Side-chain replacements in a nanobody against a Kribbella ABM domain

The target was an ABM domain-containing protein from Kribbella, and the sequence used may represent just one domain of it.

Target sequence: METFEVRIAGFADVDEALAMQETVARVLCPEQEHNGPCEVPWGFSVDGPDQLVLGIYATAEKAASVVEDVRPAVEPREVTLMNGTPGRFDELADQYRIEHPAR

The site spanned two helical stretches (within residues 18 to 26 and 90 to 99), a strand (42 to 45) and a loop (29 to 38). The binder was a nanobody of 122 residues, numbered sequentially rather than by an antibody scheme.

Starting binder: QVQLVESGGGLVQAGGSLRLSCAASGLTIRYYRVGWFRQAPGKEREFVAAIDIIGYTNYADSVKGRFTISRDNSKNTQYLQMNSLKPEDTAVYYCAAGLRNGYPLPESYDYWGQGTQVTVSS

A model of the two together, with the target as the first chain:
């Protein structure tokens, strides 16, 4: 499992980008009683004035699936999958360990 | 310029209740994971509670069932309702906000309040 970035571009400003977070998060962790951890650890960052960055900790195959689920939810915005930037979303792996304790 | 300002701390007897508030300015609180941490003298800052942008909550084991985190997006304010208070809850309480995950880790939060003192007497 590795960190990936799903970059969503085309926002008019930072506030518009931040407002998209809920829509994206619900794709990864569907709305219901949250009775356990989401399958994919996720977090956000803003890059420049007009780009929302979704960080995920997943397999490459799962990351590709996430992109395809996110893309229709954020149309007409461009969506790009990239390898994770070192130091940017390091906490996602730690969160996964906390939510999935070894047994 | 982002500010988080805590209020509602004070002195209370064991078994009592307090409601802490954290008013935000310079950011729209509904777009952030928000949390509470506490620090007693001579101890490290410890996680208390967090609520994320989709309403998912997490609590430290020591406060589960007694504390409730919530937010009122129309007032740009988050709250910590503390019931059944114990002397062990005595600490400075800090509110925090961040975009990244890692809710129990202080370093995952970008903005911090100044802290409000809670003192629980026996």
């Amino acid at each position: 499992m590795e960190t990936f970035e799903v970059r969503i571009a085309g926002f008019a400003d930072v506030d518009e980008a931040l407002a998209m977070q809920e829509t994206v998060a619900r794709v990864l962790c569907p709305e219901q009683e949250h009775n356990g951890p989401c399958e994919v650890p996720w977090g956000f960052s803003v890059d420049g004035p007009d780009q929302l960055v979704l960080g995920i900790y997943a397999t490459a195959e799962k990351a590709a699936s996430v992109v395809e689920d996110v893309r229709p939810a954020v149309e007409p915005r461009e969506v790009t999958l990239m390898n994770g930037t070192p130091g940017r979303f390091d906490e996602l792996a730690d969160q996964y360990r906390i939510e999935h304790p070894a047994r | 310029q982002v500010q988080l300002v805590e209020s509602g701390g004070g002195l209370v007897q064991a078994g009592g209740s307090l409601r802490l508030s954290c008013a935000a300015s310079g950011l729209t609180i509904r777009y952030y994971r928000v949390g509470w941490f506490r620090q007693a003298p001579g101890k490290e800052r410890e996680f208390v509670a967090a609520i994320d942008i989709i309403g998912y909550t997490n609590y430290a084991d020591s406060v589960k069932g007694r504390f409730t985190i919530s937010r009122d997006n129309s007032k740009n304010t988050q709250y910590l309702q503390m019931n059944s208070l114990k002397p062990e809850d005595t600490a400075v309480y800090y509110c925090a906000a961040g975009l990244r995950n890692g809710y129990p880790l202080p370093e995952s939060y970008d903005y911090w309040g100044q802290g409000t003192q809670v003192t629980v007497s026996s």

None of these binders was made or assayed, so every structure and outcome was computed. Each design was built from the best one so far, called the parent, and compared with it.

The first design changed Y to I at position 31, in CDR1, and predicted affinity was much lower. The binder's Y31 had rested against the target's L18 and A19, with a backbone hydrogen bond to Q21. With isoleucine, no reliable binding pose emerged. A branched aliphatic side chain may be a poor substitute for a flat ring on this helix.

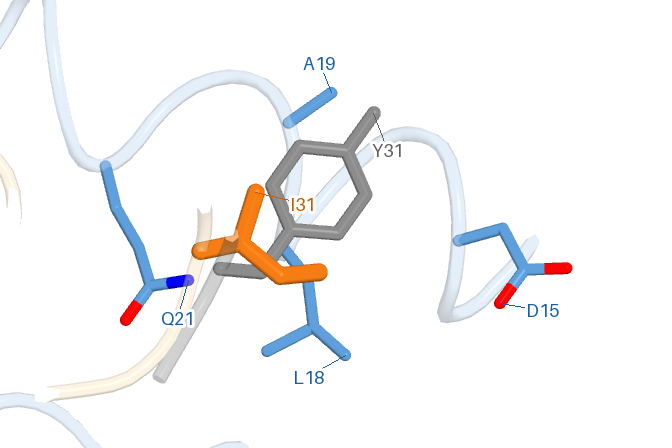
Y to I at position 31 near the target's L18, A19 and Q21, with the old side chain gray, the new one orange and target residues blue. Dashes in these pictures mark polar contacts in a single prediction; the text follows the consensus of the predictions, so the two can differ.

Replacing I with T at position 53, I with L at 54 and N with L at 101 also gave far lower predicted affinity. The two CDR2 isoleucines had covered a patch including the target's W42, F44 and C29, while N101 in CDR3 had hydrogen-bonded to the target's W42 backbone and Q95. The model could not place this design confidently, leaving the responsible replacement unknown.

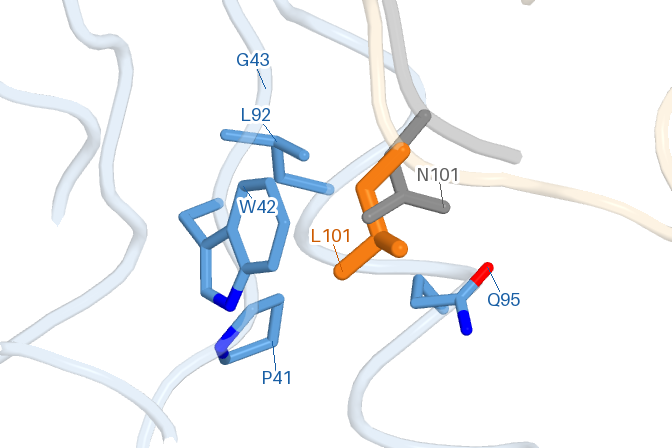
N to L at position 101, with the target's W42, L92 and Q95.

With I to V at position 54, L to I at 99 and Y to V at 103, predicted affinity fell sharply. The binder's I54 had lain against the target's E22, R26, C29 and W42, its L99 had touched L18 and bonded to the F44 backbone, and its Y103 had only grazed I98 and E99. No dependable pose resulted. All the replacements were hydrophobic, so shape or size probably mattered.

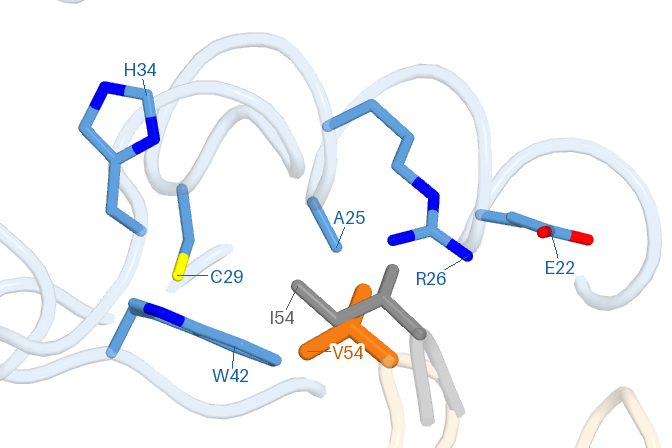
I to V at position 54, with the target's E22, R26, C29 and W42.

Changing Y to H at position 56, in CDR2, raised predicted affinity. Tyrosine had contacted the target's H34 and G36 and hydrogen-bonded to the G36 backbone, whereas histidine kept only the H34 contact. The contacts did not explain the gain, though a smaller ring may fit this loop more easily. This design became the parent.

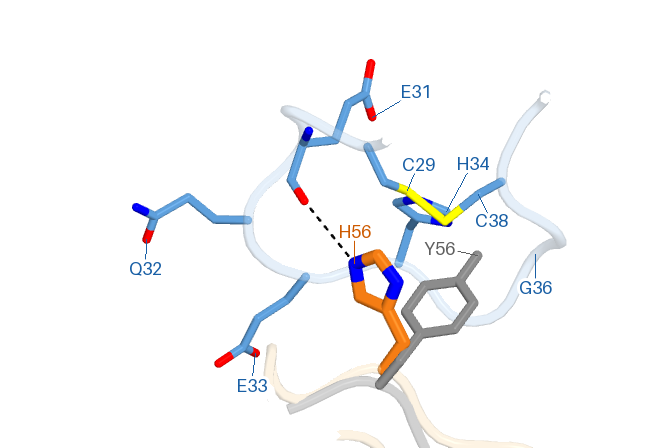
Y to H at position 56, with the target's E31, H34 and G36.

The next design combined H to W at position 56, L to A at 99 and G to N at 102, and its predicted affinity was much lower. In the parent, these binder residues had met the target's H34, its L18 and F44, and its Q95, respectively. The new pose was too uncertain to interpret. Crowding at 56 or 102 and lost packing at 99 were all plausible.

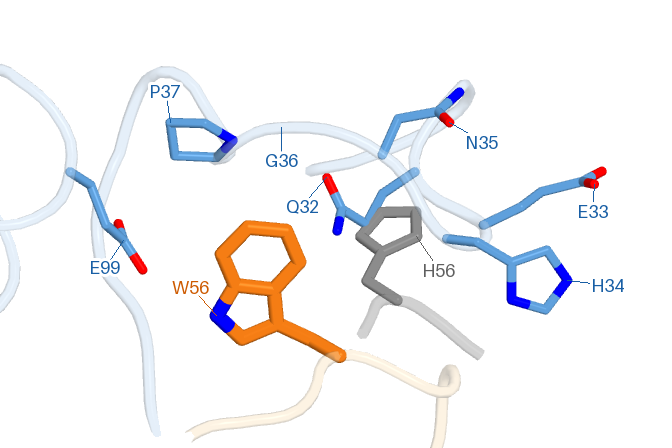
H to W at position 56, with the target's E33, H34 and G36.

R to S at position 100 and P to S at 104, both in CDR3, gave higher predicted affinity. The binder's R100 had contacted the target's F44 and F89 and formed a salt bridge with E91, where serine made a hydrogen bond instead. The binder's S104 traded proline's packing on the target's I98 for hydrogen bonds to Q95. Nearby, the binder's Y103 gained contacts with the target's Q95 and E99, while N101 lost its hold on Q95. The loop seemed to have resettled against the polar helix, and both serines were kept.

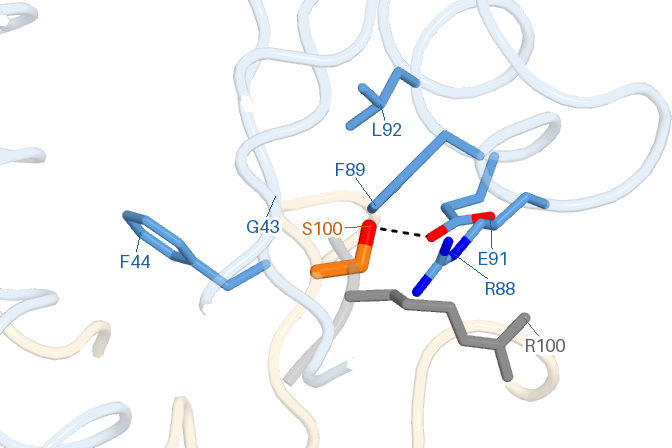
R to S at position 100, with the target's F44, F89 and E91.

Three replacements followed, N to Y at position 58, G to A at 102 and E to R at 107, and predicted affinity rose again. The binder's E107 had sat near the target's like-charged D94, whereas arginine formed a salt bridge with it and lay against E91. Alanine firmed up glycine's faint contact with the target's E91 and Q95, while Y58 merely brushed the target's G36. Turning repulsion into attraction was an appealing explanation, but it was not tested alone. All three were carried forward.

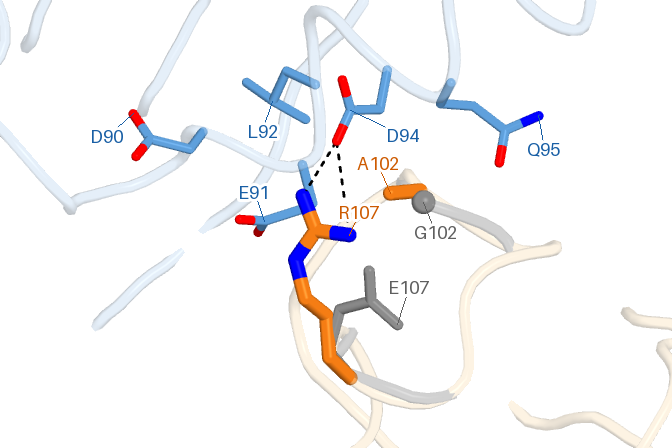
G to A at position 102 and E to R at 107, with the target's E91, D94 and Q95.

A design with Y to L at position 31, S to F at 100 and N to D at 101 had far lower predicted affinity. Leucine lost the contact with the target's A19, and phenylalanine exchanged serine's bond to the target's E91 for packing on G43 and F89. Aspartate added a hydrogen bond to the target's W42, but it also brought negative charge to an acidic protein, which may have been costly.

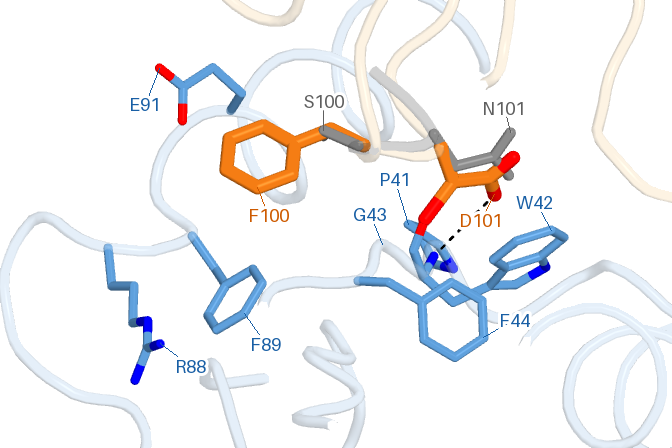
S to F at position 100 and N to D at 101, with the target's W42, F89 and E91.

Y to H at position 31, together with R to T at 33, produced higher predicted affinity. Histidine preserved tyrosine's contacts with the target's L18, A19 and Q21, and neither binder residue at 33 touched the target consistently. The contacts offered no reason for the improvement. This design became the parent.

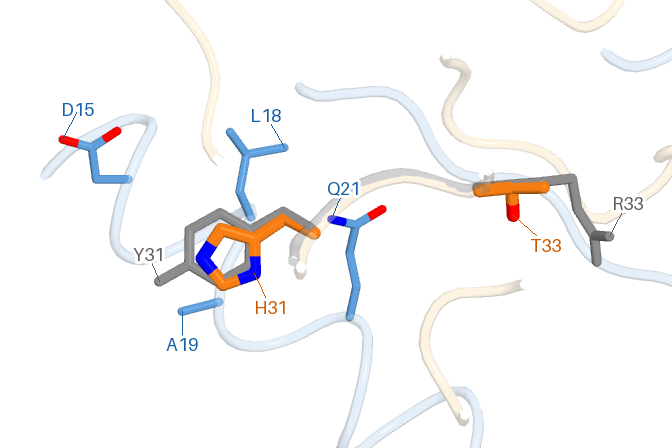
Y to H at position 31 and R to T at 33, with the target's L18, A19 and Q21.

Changing H back to Y at position 31, with Y to P at 103 and S to T at 104, lowered predicted affinity. Position 31 kept its contacts, and threonine retained serine's bonds to the target's Q95. Proline, which has neither a backbone NH nor a hydroxyl, lost tyrosine's hydrogen bonds to the target's Q95 and E99. That was a likely cost, although the binder's H56 also lost a bond to the target's E31 backbone.

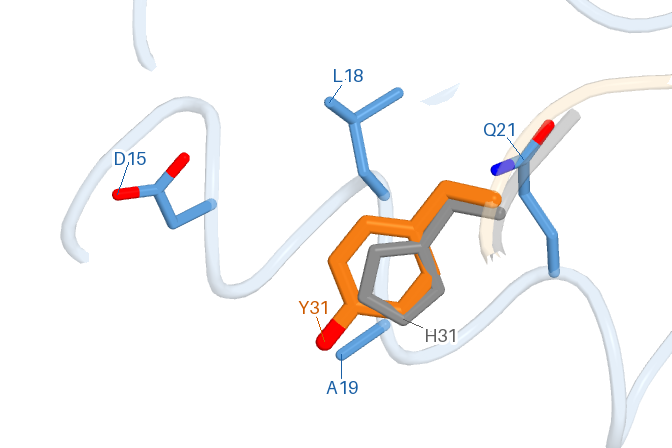
H to Y at position 31, with the target's L18, A19 and Q21.

I to S at position 53 and N to L at 101 left predicted affinity far below the parent's. The binder's I53 had nestled against the target's Q21, A25 and W42, but serine only skimmed E22 and W42. Leucine kept asparagine's packing and backbone bond with the target's W42, while the binder's D52 lost contact with it. Poorer coverage of this tryptophan may have contributed.

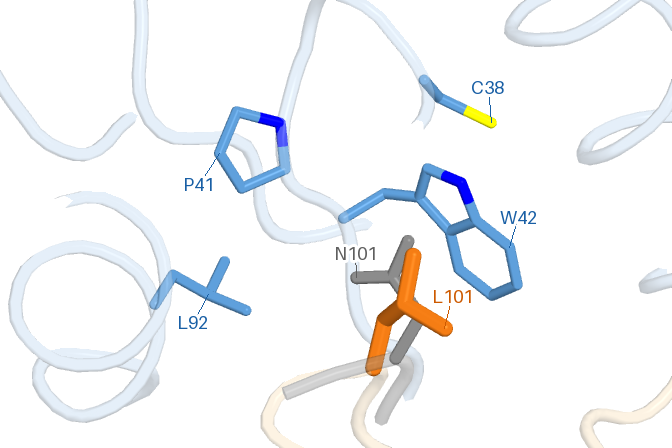
N to L at position 101, with the target's P41, W42 and L92.

On its own, I to S at position 54 made predicted affinity much lower. Isoleucine had spanned the target's E22, A25, R26 and C29, whereas serine scarcely reached A25. The binder's S100 also lost contact with the target's E91. Even charged residues offer nonpolar carbon atoms to pack against, and a small polar side chain apparently left that surface uncovered.

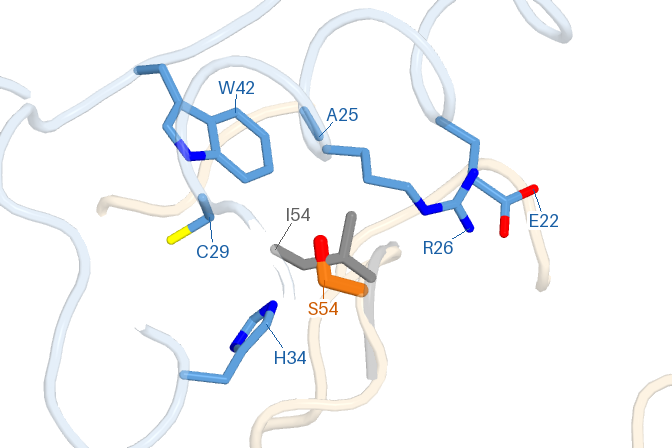
I to S at position 54, with the target's E22, A25, R26 and C29.

For L to F at position 99, S to P at 100 and Y to F at 103, predicted affinity was far lower. The binder's F99 still touched the target's L18 but lost F44, whose backbone bond passed to the binder's P100. Position 100 gave up the target's E91, and F103, lacking a hydroxyl, lost the side-chain hydrogen bonds to the target's Q95 and E99. CDR3 appeared to have shifted along the strand at the expense of its polar contacts.

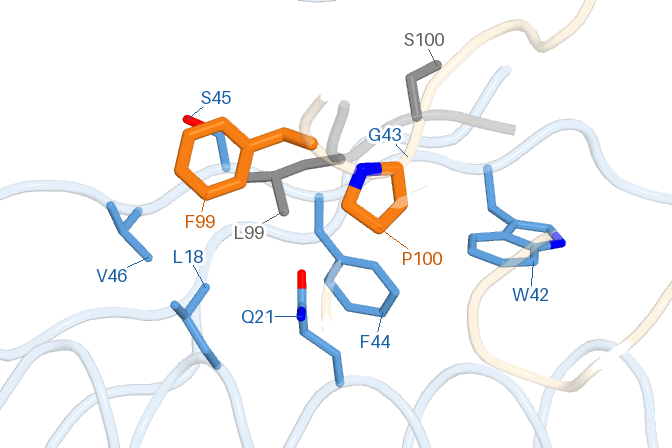
L to F at position 99 and S to P at 100, with the target's L18, W42 and F44.

Combining I to Q at position 54, T to L at 57 and Y to N at 58 brought a large drop in predicted affinity. Glutamine hydrogen-bonded to the target's backbone at A25 and C29, but kept only A25 of isoleucine's packing partners. Binder positions 57 and 58 lost faint contacts with the target's H34 and G36. Together with the serine result, this suggested that polar groups could not replace hydrophobic packing at 54.

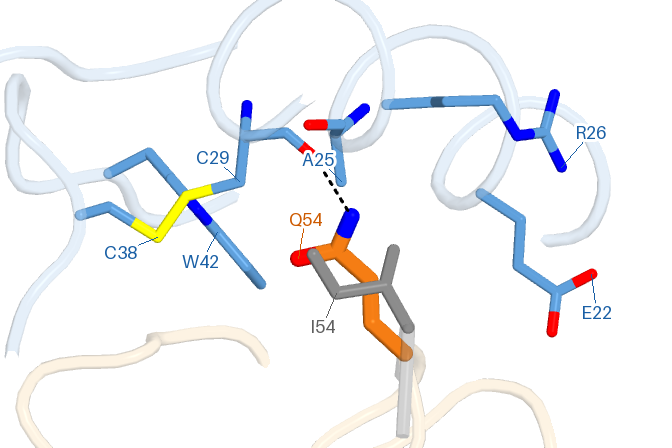
I to Q at position 54, with the target's A25, R26 and C29.

With S to H at position 100 and N to W at 101, predicted affinity was much lower. Histidine kept a hydrogen bond to the target's E91 and reached G43 and F89. Tryptophan held on to the target's W42 and added P37, P41, Q95 and E99, while the binder's Y103 lost a bond to Q95. The added bulk may have strained the loop despite touching more of the target.

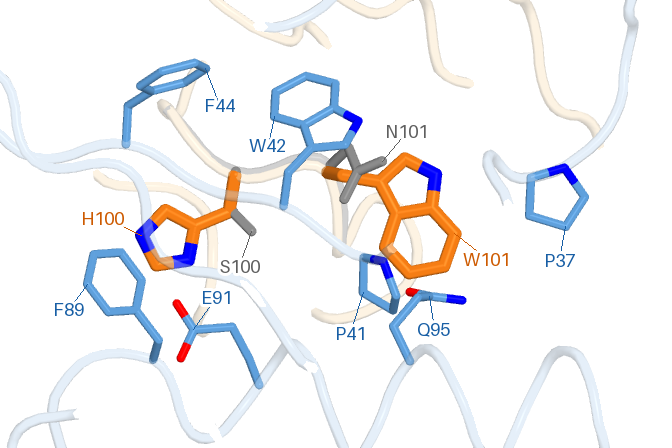
N to W at position 101 and S to H at 100, with the target's W42, E91 and Q95.

L to P at position 99 and S to R at 108 resulted in far lower predicted affinity. Arginine turned serine's contact with the target's E91 into a salt bridge, but the binder's S100 and A102 both lost E91. Proline lost leucine's contact with the target's L18 and its backbone bond to F44, hardly touching the strand. The salt bridge probably could not offset those losses.

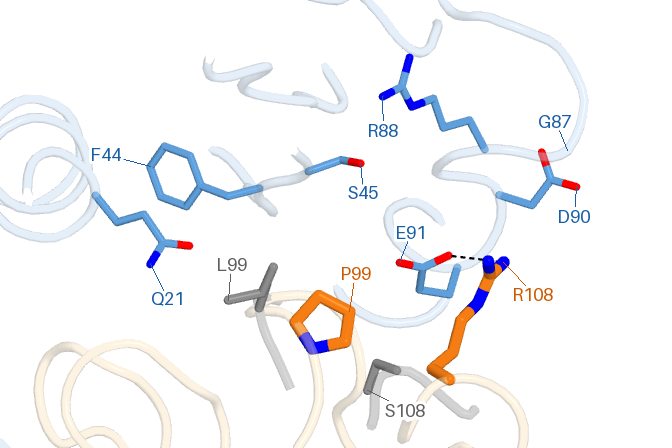
L to P at position 99 and S to R at 108, with the target's F44 and E91.

The best design overall carried H31, T33, H56, Y58, S100, A102, S104 and R107. Its predicted affinity was much higher than the starting binder's, and its interface was modelled with confidence.

Final binder: QVQLVESGGGLVQAGGSLRLSCAASGLTIRHYTVGWFRQAPGKEREFVAAIDIIGHTYYADSVKGRFTISRDNSKNTQYLQMNSLKPEDTAVYYCAAGLSNAYSLPRSYDYWGQGTQVTVSS

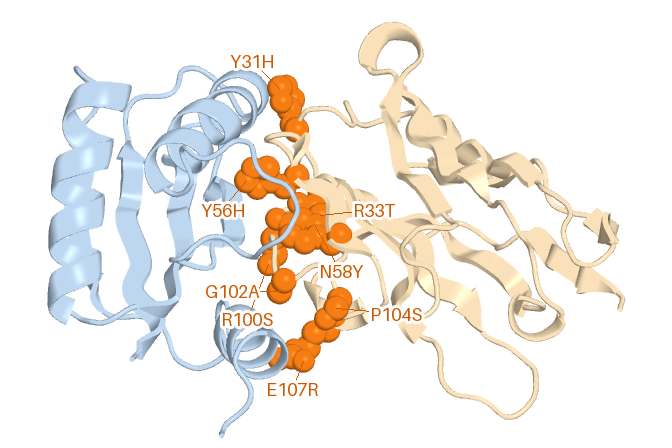
The final complex, with the target pale blue, the binder pale orange and side chains that differ from the start as orange spheres.

The predictions favored a binder with hydrophobic packing at the center of this site. Isoleucines at binder positions 53 and 54 covered the target's helix from Q21 to C29 and its W42, while L99 and N101 paired with the target's backbone at F44 and W42. At the edges, the favored side chains were a ring at binder position 31, against the target's L18 and A19, and histidine at 56, against its H34.

Toward the target's E91, D94, Q95 and E99, the predictions favored small residues at binder positions 100, 102 and 104, a hydrogen-bonding tyrosine at 103 and a positive charge at 107. They disfavored isoleucine at 31 and serine at 54, each tested alone. More tentatively, because these came in combinations, they argued against shrinking 53, replacing L99 or N101, and putting bulky rings at 100 or proline at 99, 100 or 103.